Side Chains at the Interface of a Minibinder and a GCN5 Family Acetyltransferase

A tryptophan sits in a helix of the target, offering a broad indole ring between two acidic neighbours. It is the landmark of our site on a GCN5 family acetyltransferase from Exiguobacterium, and facing it is a minibinder of 63 residues. None of these binders has been made or assayed; structures and outcomes alike are computed.

The target sequence is: MIRQATSKDVRNIATLLEQKALSLKASGSSQWSAYLEQDIKQLVARDLEAGRLYVFEDQNELLGSVALLPSLEWDQSLWDDVEGLYIHRIVVSDRAKGRGVGRKLLEHAITVTEDEGEILRLDCLATNEFLNAYYASFGFVHQGTRDGFSIYEYERIEATA

The starting binder is: MSEYDRLKERAEELVREFRKTLPPNSWYHPMEFAEFLEKRGIKISPEELHLARGLLRNLYGSN

Predicted complex (target, then binder):
Amino acid sequence: MIRQATSKDVRNIATLLEQKALSLKASGSSQWSAYLEQDIKQLVARDLEAGRLYVFEDQNELLGSVALLPSLEWDQSLWDDVEGLYIHRIVVSDRAKGRGVGRKLLEHAITVTEDEGEILRLDCLATNEFLNAYYASFGFVHQGTRDGFSIYEYERIEATA
Amino acid sequence: MSEYDRLKERAEELVREFRKTLPPNSWYHPMEFAEFLEKRGIKISPEELHLARGLLRNLYGSN
């Protein structure tokens, strides 16, 4: 079940993010290494103040999270305009891998954004072939590369009548 | 050593020096790096700037 997060979820979301950062480190990636040096709960609280977080919950266990935010300074450094909503910090528990949690969270963000009539954007490391193909599979269209990151904007894929 | 490798090493050095100026438990913003460069009179090429910003986004970013 996907629901909007509240301040009561801050600790559990921070744990998911820390576990992902540790997993990235174990795989030899420097991505998110600052997460292991910083107060992640403070970051999650700032996300809740800036916009919305959604969590995937099953039997009272948090299995994944996504942030749906207005433009942050990070986005303003990549995009020529600052319209719409931006997906940040998609994370899935290792225990939930292979259950489509990440896909369901991303689809939920798309649905919410479409219902509000907003533009939806994200970015990922340009050299991460998996993520680039993954986002393209949802209808995200590559808009360019800046500072080594691919930027994407969602375009609705029409169903055949 | 290639020109790219020299630019990357310079960008890595600047990022390390910048990170030393950050208070504990702070989440960096892209404008703070620009201010760091300006205050110290550090001149870098556009390529070095792009590499440094990419490194910072990789470390502190959201994806």
């Amino acid at each position: 079940m996907i629901r909007q997060a509240t301040s009561k979820d801050v600790r559990n979301i921070a744990t998911l993010l820390e576990q992902k950062a540790l997993s990235l480190k174990a795989s030899g990636s420097s991505q998110w290494s600052a997460y292991l040096e910083q107060d992640i709960k403070q970051l999650v609280a700032r996300d809740l103040e800036a916009g919305r977080l959604y969590v995937f919950e099953d039997q009272n266990e948090l299995l994944g999270s996504v942030a749906l935010l207005p433009s942050l300074e990070w986005d303003q450094s990549l995009w020529d305009d600052v319209e719409g909503l931006y997906i940040h910090r998609i994370v899935v528990s290792d225990r939930a891998k292979g259950r489509g949690v990440g896909r369901k969270l991303l689809e939920h963000a798309i649905t919410v954004t479409e219902d509000e009539g907003e533009i939806l954007r994200l970015d990922c490391l340009a050299t991460n072939e998996f993520l680039n193909a993954y986002y393209a599979s949802f209808g995200f269209v590559h808009q360019g590369t800046r500072d080594g990151f691919s930027i994407y904007e969602y375009e609705r894929i029409e169903a055949t009548a | 050593m290639s020109e790219y490798d020299r630019l990357k090493e310079r960008a890595e050095e600047l990022v390390r020096e910048f990170r030393k100026t950050l208070p504990p438990n702070s989440w960096y913003h892209p404008m703070e790096f620009a201010e760091f460069l300006e205050k110290r009179g550090i001149k870098i090429s556009p390529e070095e700037l792009h590499l440094a910003r990419g490194l910072l986004r990789n470390l502190y970013g959201s994806n």

That tryptophan is the target's Trp74. The binder meets the site mainly through the loop leading into its second helix, its third helix and its tail. Each variant is built on the template, meaning the best design so far, and is compared with it.

What happens if we change the binder's Tyr28 to Met? The result is a large predicted loss. In the template this loop tyrosine rests against the target's Trp74, while the variant has no reliable placement. A flexible methionine may support the loop's shape less well than a ring does.

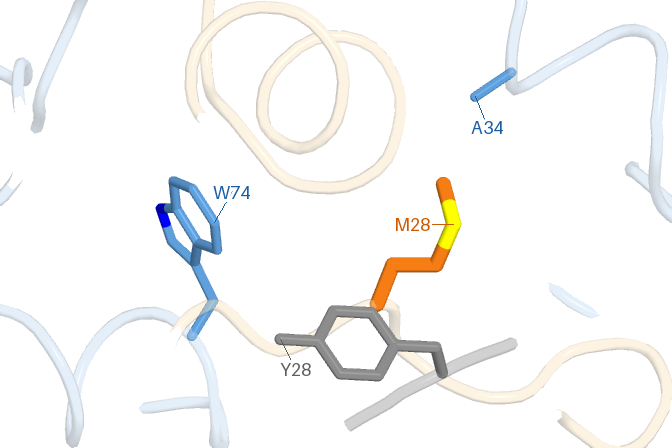
Tyr28 to Met, with the old side chain in gray, the new one in orange, and the target's Ala34 and Trp74 in blue. The close-ups each come from a single predicted structure, whose polar contacts are dashed; the description keeps to bonds found in a majority of the models.

How does Arg57 to Leu fare in the binder's third helix? It ranks far worse. Arginine lies against the target's Trp74, Leu78 and Phe149 and hydrogen bonds to Ser77 and the Trp74 backbone. The variant's position is uncertain, but leucine has no polar tip with which to replace those bonds.

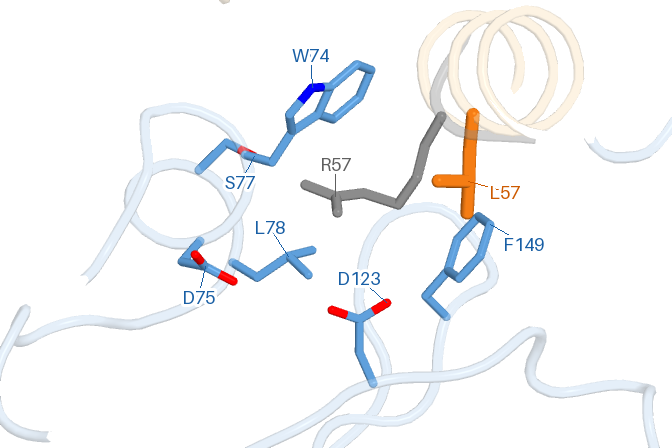
Arg57 to Leu, overlaid on the template's pose, with target residues Trp74, Ser77, Leu78 and Phe149.

What about Pro30 to Tyr, at the start of the binder's second helix? This variant is predicted to bind much more weakly. Proline fits against the target's Glu73 and Ser77, and with tyrosine no dependable complex emerges. The larger ring may crowd that spot, or the helix may start less readily without proline.

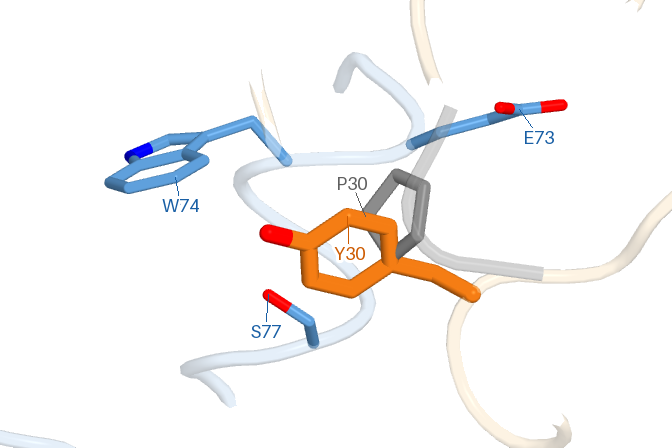
Pro30 to Tyr beside the target's Glu73, Trp74 and Ser77.

Back in the binder's loop, what do you expect from Asn25 to Leu? The modelled interaction gets weaker. Asparagine hydrogen bonds through its backbone to the target's Gln38 and through its side chain to the backbone of Asp39. Leucine cannot make the latter bond, which may be why the variant has no settled pose.

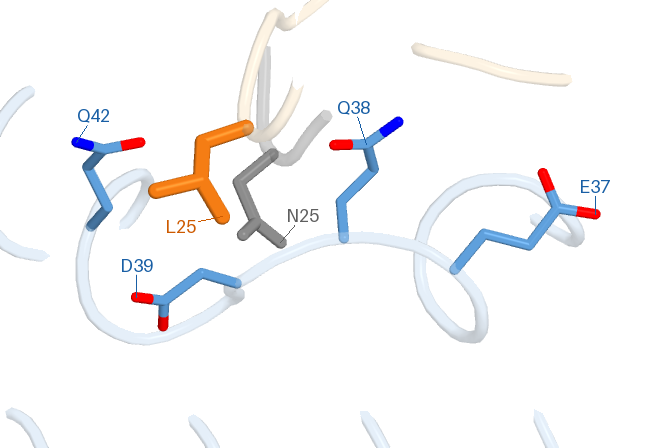
Asn25 to Leu, laid onto the template's pose, near the target's Gln38 and Asp39.

At the binder's very end, what does Asn63 to Lys do? It brings a large predicted loss. Asparagine hydrogen bonds to the backbone of the target's Asp123, whereas the lysine variant cannot be placed with confidence. A long, charged side chain plausibly fits poorly where a short amide sits.

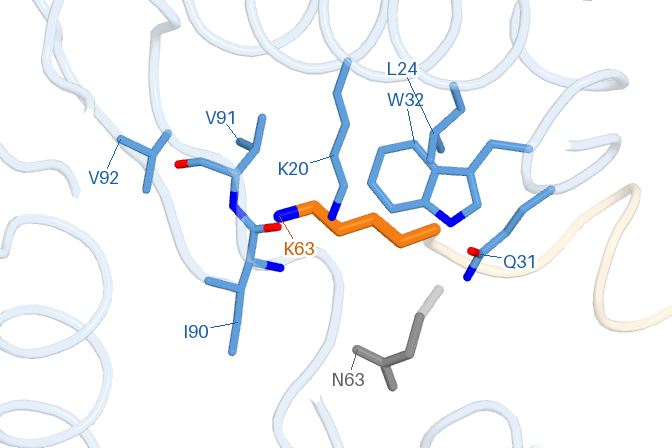
Asn63 to Lys, overlaid on the template's pose, with target residues including Gln31, Trp32 and Ile90.

Does Leu56 to Met, in the binder's third helix, make a difference? It ranks far worse. Leucine has no steady contact with the target here, and the variant gives no trustworthy pose, so the contacts do not explain this result.

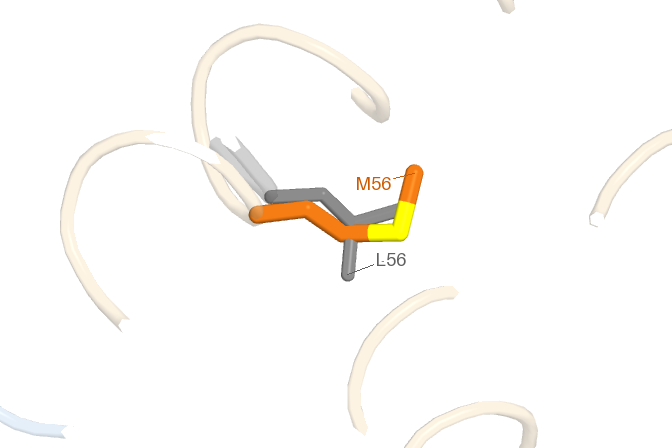
Leu56 to Met, laid onto the template's pose, with no target residue near enough to draw.

Suppose we change the binder's Trp27 to Ile: which way does it go? The variant is predicted to bind worse. This loop tryptophan spreads across the target's Tyr35, Gln38 and Leu43, a span that the smaller isoleucine probably cannot cover, though its own contacts are uncertain. The starting design remains the template.

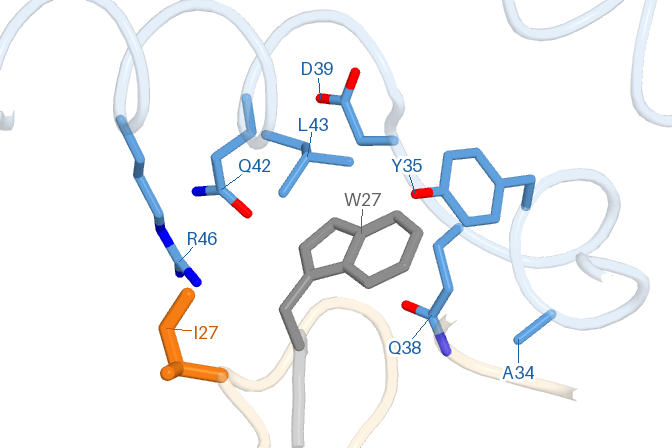
Trp27 to Ile, overlaid on the template's pose, facing the target's Tyr35, Gln38 and Leu43.

What follows from Asn58 to Met in the binder's third helix? We get a predicted gain, and this becomes the template. Asparagine hydrogen bonds to the target's Ser30 and touches Gln31. Methionine gives up that bond but lies along both residues and reaches the target's Leu125, keeping the backbone bond to Trp32. Its longer reach toward a nonpolar surface probably helps. The binder's Arg53 also gains a salt bridge to the target's Asp147 and a hydrogen bond to the Ser77 backbone.

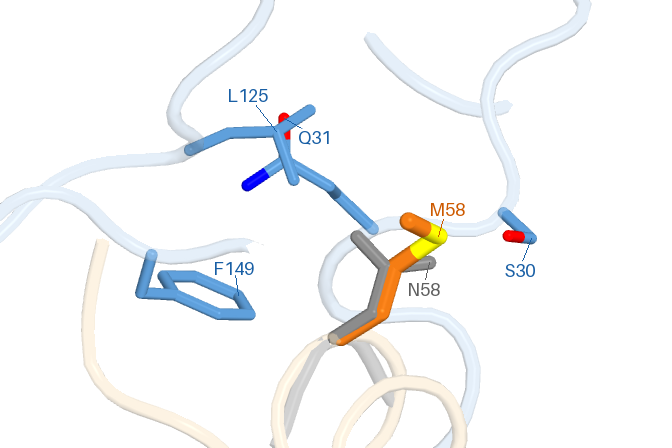
Asn58 to Met among the target's Ser30, Gln31, Leu125 and Phe149.

How does a small polar residue serve, with the binder's Arg57 to Ser? The modelled interaction gets much weaker. Serine can hydrogen bond, but it seems too short to stretch from the target's Trp74 and Ser77 to Phe149 as arginine does, and no convincing arrangement is found.

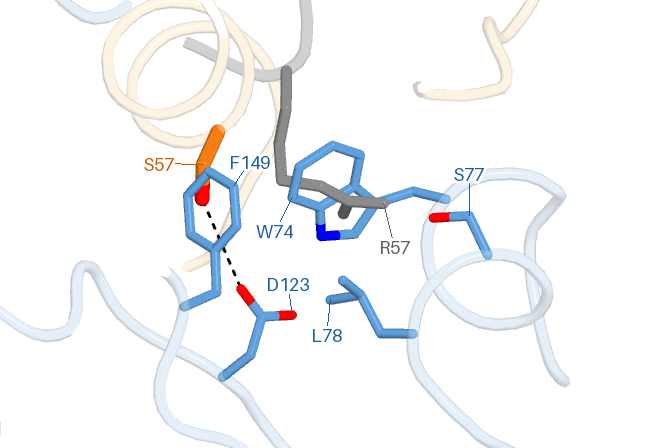
Arg57 to Ser with the target's Trp74, Ser77, Leu78, Asp123 and Phe149.

And the binder's Asn63 to His? It is predicted to bind far worse. In this template, asparagine nestles against the target's Asp123 and bonds to its backbone, while its own backbone bonds to Gln31. Histidine leaves the pose unresolved. Taken with lysine, this suggests that the tail's end has trouble accommodating a larger residue, even a polar one.

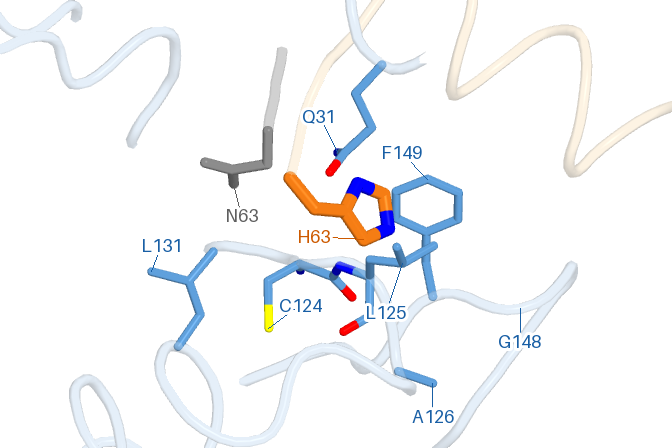
Asn63 to His, laid onto the template's pose, near the target's Gln31, Leu125 and Phe149.

What comes of swapping isomers, Leu59 to Ile, in the binder's third helix? The variant ranks better and is carried forward. Leucine makes a backbone-to-backbone hydrogen bond with the target's Ala34. Isoleucine keeps it, adds another with Ser33 and presses against Ala34, which the binder's Trp27 now touches too. Branching nearer the backbone may seat this segment more snugly.

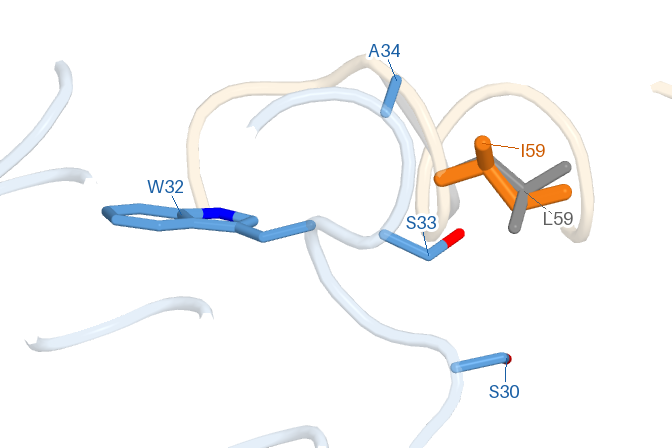
Leu59 to Ile beside the target's Trp32, Ser33 and Ala34.

Where would you rank Tyr28 to Pro in the binder's loop? It is predicted to bind more tightly, and becomes the template. By now tyrosine both touches the target's Trp74 and bonds to it through the binder's backbone; proline keeps only the bond. The binder's Trp27 gains contact with the target's Ile40, while hydrogen bonds from binder residues Asn25, Trp27 and Ile59 to the target's Gln38, Asp39 and Ser33, respectively, disappear. Contacts alone hardly explain the gain. Proline may hold the loop in a useful shape, which would also fit the loss with flexible methionine.

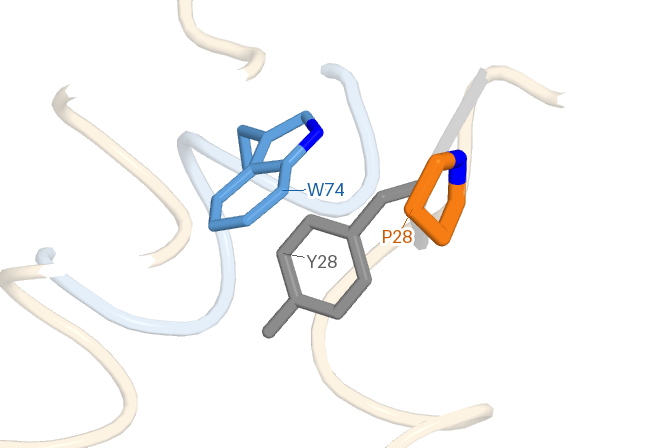
Tyr28 to Pro next to the target's Trp74.

In the binder's tail, what is the effect of Ser62 to Val? The predicted loss is large. Valine still touches the target's His88 and Arg89 and keeps the backbone bond to Arg89, but it lacks the hydroxyl that bonds to His88. Elsewhere, the binder's Trp27 loses the target's Ile40, and its Gly61 loses a bond to the target's Trp32. New hydrogen bonds from the binder's Asn25 and Asn63, including one to His88, apparently do not compensate, so serine's own bond probably matters.

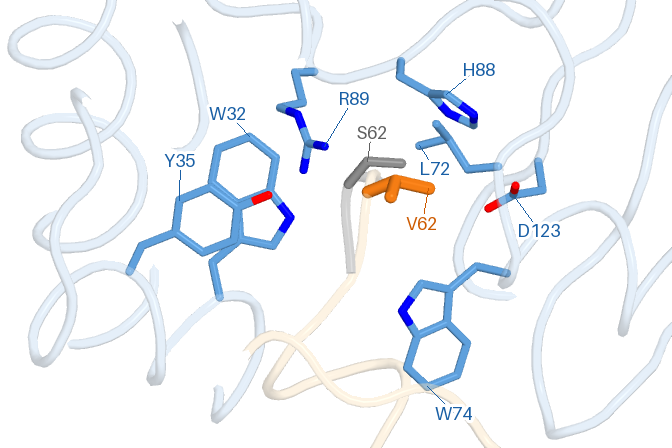
Ser62 to Val with target residues including Trp32, His88 and Arg89.

What if we add a charge, changing the binder's Ile59 to Arg? The ranking is essentially unchanged, and isoleucine stays. Arginine keeps the contacts with the target's Ala34 and adds a hydrogen bond to Ser33 and a salt bridge to Glu37, while the binder's Gly61 loses its bond to the target's Trp32. The new polar contacts may only repay the cost of shedding water and restraining a long side chain.

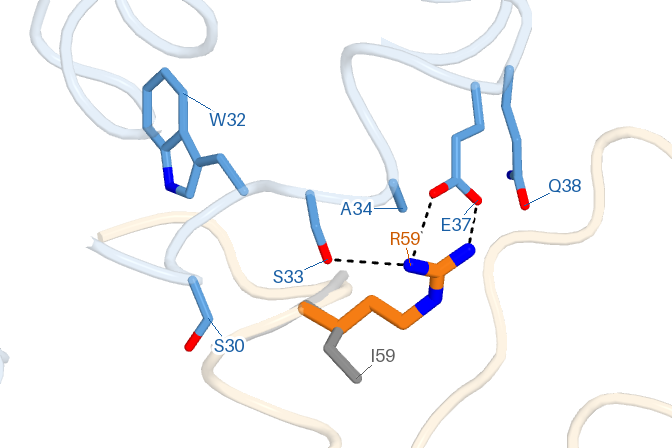
Ile59 to Arg near the target's Ser33, Ala34 and Glu37.

How does the binder take Arg57 to Tyr, Gly61 to Tyr and Ser62 to Glu together? It ranks far worse, and its pose shifts. Tyr57 bonds to the target's Asp123 and Cys124 in place of Trp74 and Ser77. Tyr61 touches the target's Trp74 but loses glycine's backbone bonds to Trp32 and Tyr35, and Glu62 leaves the target's His88 and Arg89 for partners including Leu125 and Asn128. The binder's Glu32 also ends up near the like-charged Glu73 of the target, and binder residues Asn25, Pro28 and His50 lose hydrogen bonds. No single mutation can be blamed.

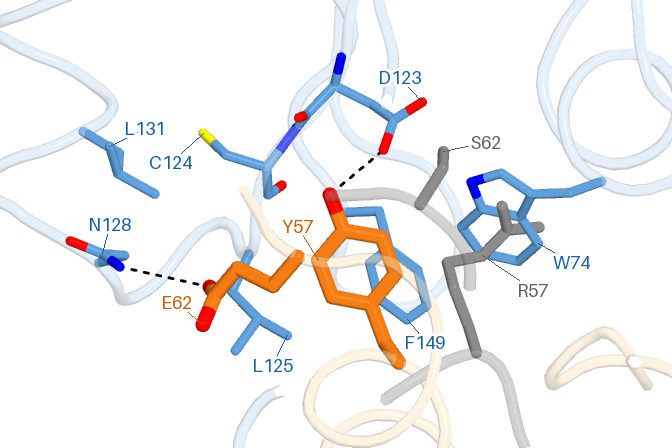
Arg57 to Tyr and Ser62 to Glu with target residues including Trp74, Asp123, Leu125 and Asn128.

What about combining Pro28 to Val, Met58 to Thr and Asn63 to Leu in the binder? The modelled interaction becomes far weaker. In the template these positions meet the target at Trp74, around Leu125 and Phe149, and at Asp123, respectively; the variant has no clear docking position. It gives up a rigid ring, a long side chain and an amide at once, and we cannot separate their effects.

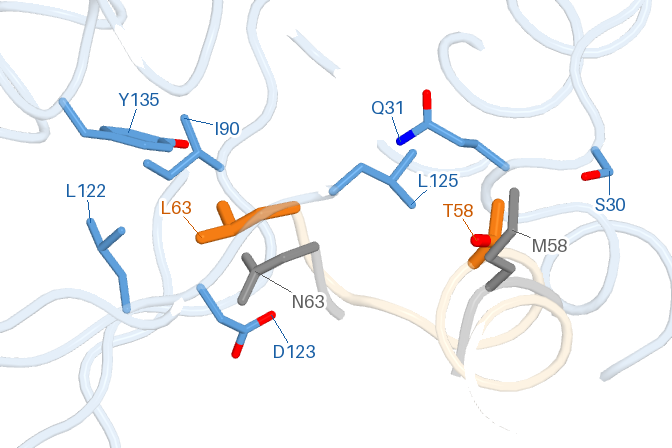
Asn63 to Leu and Met58 to Thr with target residues including Ser30, Gln31, Asp123 and Leu125.

Taken alone, how does the binder's Met58 to Gln compare? It is predicted to bind about as well, so the template keeps methionine. Glutamine covers the same target residues, Gln31, Leu125 and Phe149, adds Ser30 and retains the backbone bond to Trp32, although the binder's Gly61 loses its own bond to that tryptophan. Since the shorter asparagine ranks below methionine, length seems to count for more here than polarity.

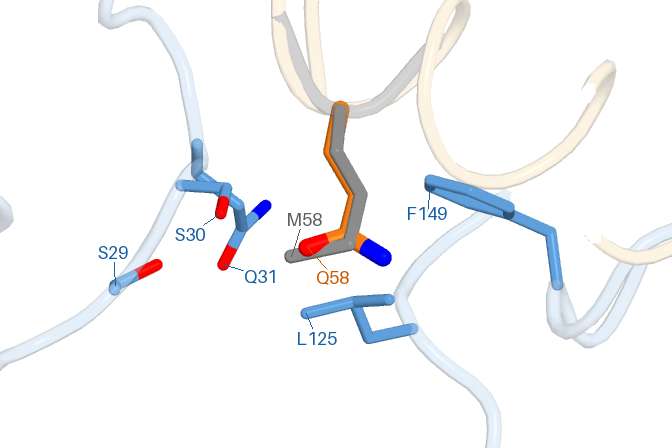
Met58 to Gln among the target's Ser30, Gln31, Leu125 and Phe149.

What does reversing a charge do, with the binder's Arg57 to Glu? It gives a large predicted loss. Arginine's network around the target's Trp74 and Ser77 has no counterpart we can trust in the variant. Glutamate is shorter and would bring a negative charge near the target's Asp123. Like leucine and serine, it probably lacks the combination of reach and hydrogen bond donors that suits this spot.

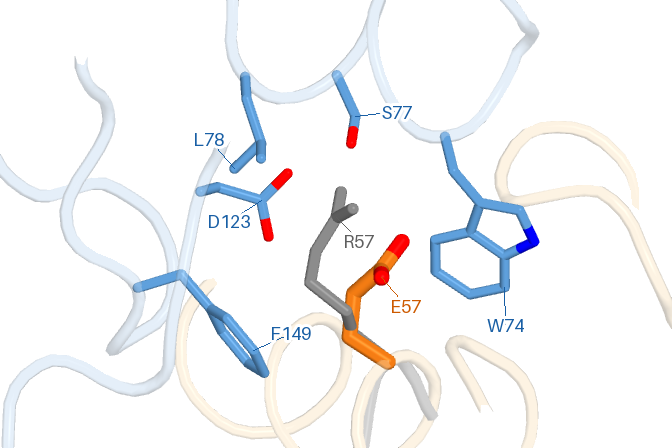
Arg57 to Glu, overlaid on the template's pose, with the target's Trp74, Ser77, Asp123 and Phe149.

And how do His29 to Thr, His50 to Ser and Met58 to Gln act together in the binder? The variant is predicted to bind better, and all three are kept. In the loop, Thr29 adds a hydrogen bond to the target's Glu73, which histidine only touches in the template. In the third helix, Ser50 preserves the bond to the target's Asp147, and Gln58 covers methionine's surface plus the target's Ser30. The binder's Arg57 gains a salt bridge with the target's Asp123. Glutamine alone makes little difference, so the gain may come from either other mutation or from the combination.

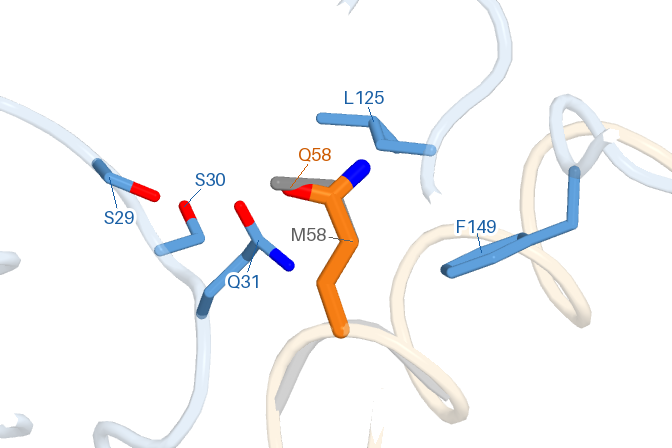
Met58 to Gln in the combined variant, with the target's Ser30, Gln31, Leu125 and Phe149.

This last variant is the best overall, ranking far better than the start, with a confidently predicted interface. Relative to the start, it carries Tyr28 to Pro, His29 to Thr, His50 to Ser, Asn58 to Gln and Leu59 to Ile.

Its sequence is: MSEYDRLKERAEELVREFRKTLPPNSWPTPMEFAEFLEKRGIKISPEELSLARGLLRQIYGSN

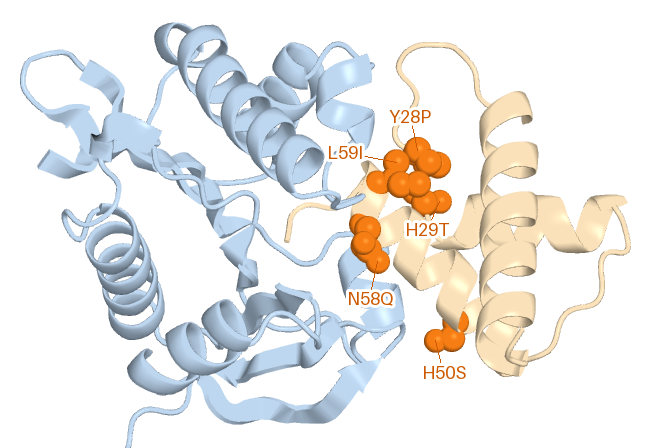
The whole final complex, with the target in pale blue, the binder in pale orange and the side chains that differ from the start as orange spheres.

So what does this target want from a binder? In the binder's third helix, the predictions favor arginine at 57, lying across the target's Trp74, Leu78 and Phe149 while bonding to Ser77 and Asp123. They favor a long, unbranched methionine or glutamine at 58 to reach the target's Leu125, isoleucine or arginine at 59 against its Ala34, and leucine over methionine at 56. The binder's Ser50 and Arg53 supply polar partners for the target's Asp147, though neither is tested alone.

Around the binder's loop, the predictions favor asparagine at 25, a broad tryptophan at 27 and prolines at 28 and 30, with threonine at 29 a plausible partner for the target's Glu73. In the tail they favor small polar residues: serine at 62 for the target's His88, and asparagine at 63. They argue against shortening the binder's Arg57 or reversing its charge, adding bulk at 30 or 63, and putting nonpolar side chains at 25 or 62. Extra contacts alone do not ensure a predicted gain, least of all when they come at the cost of existing hydrogen bonds.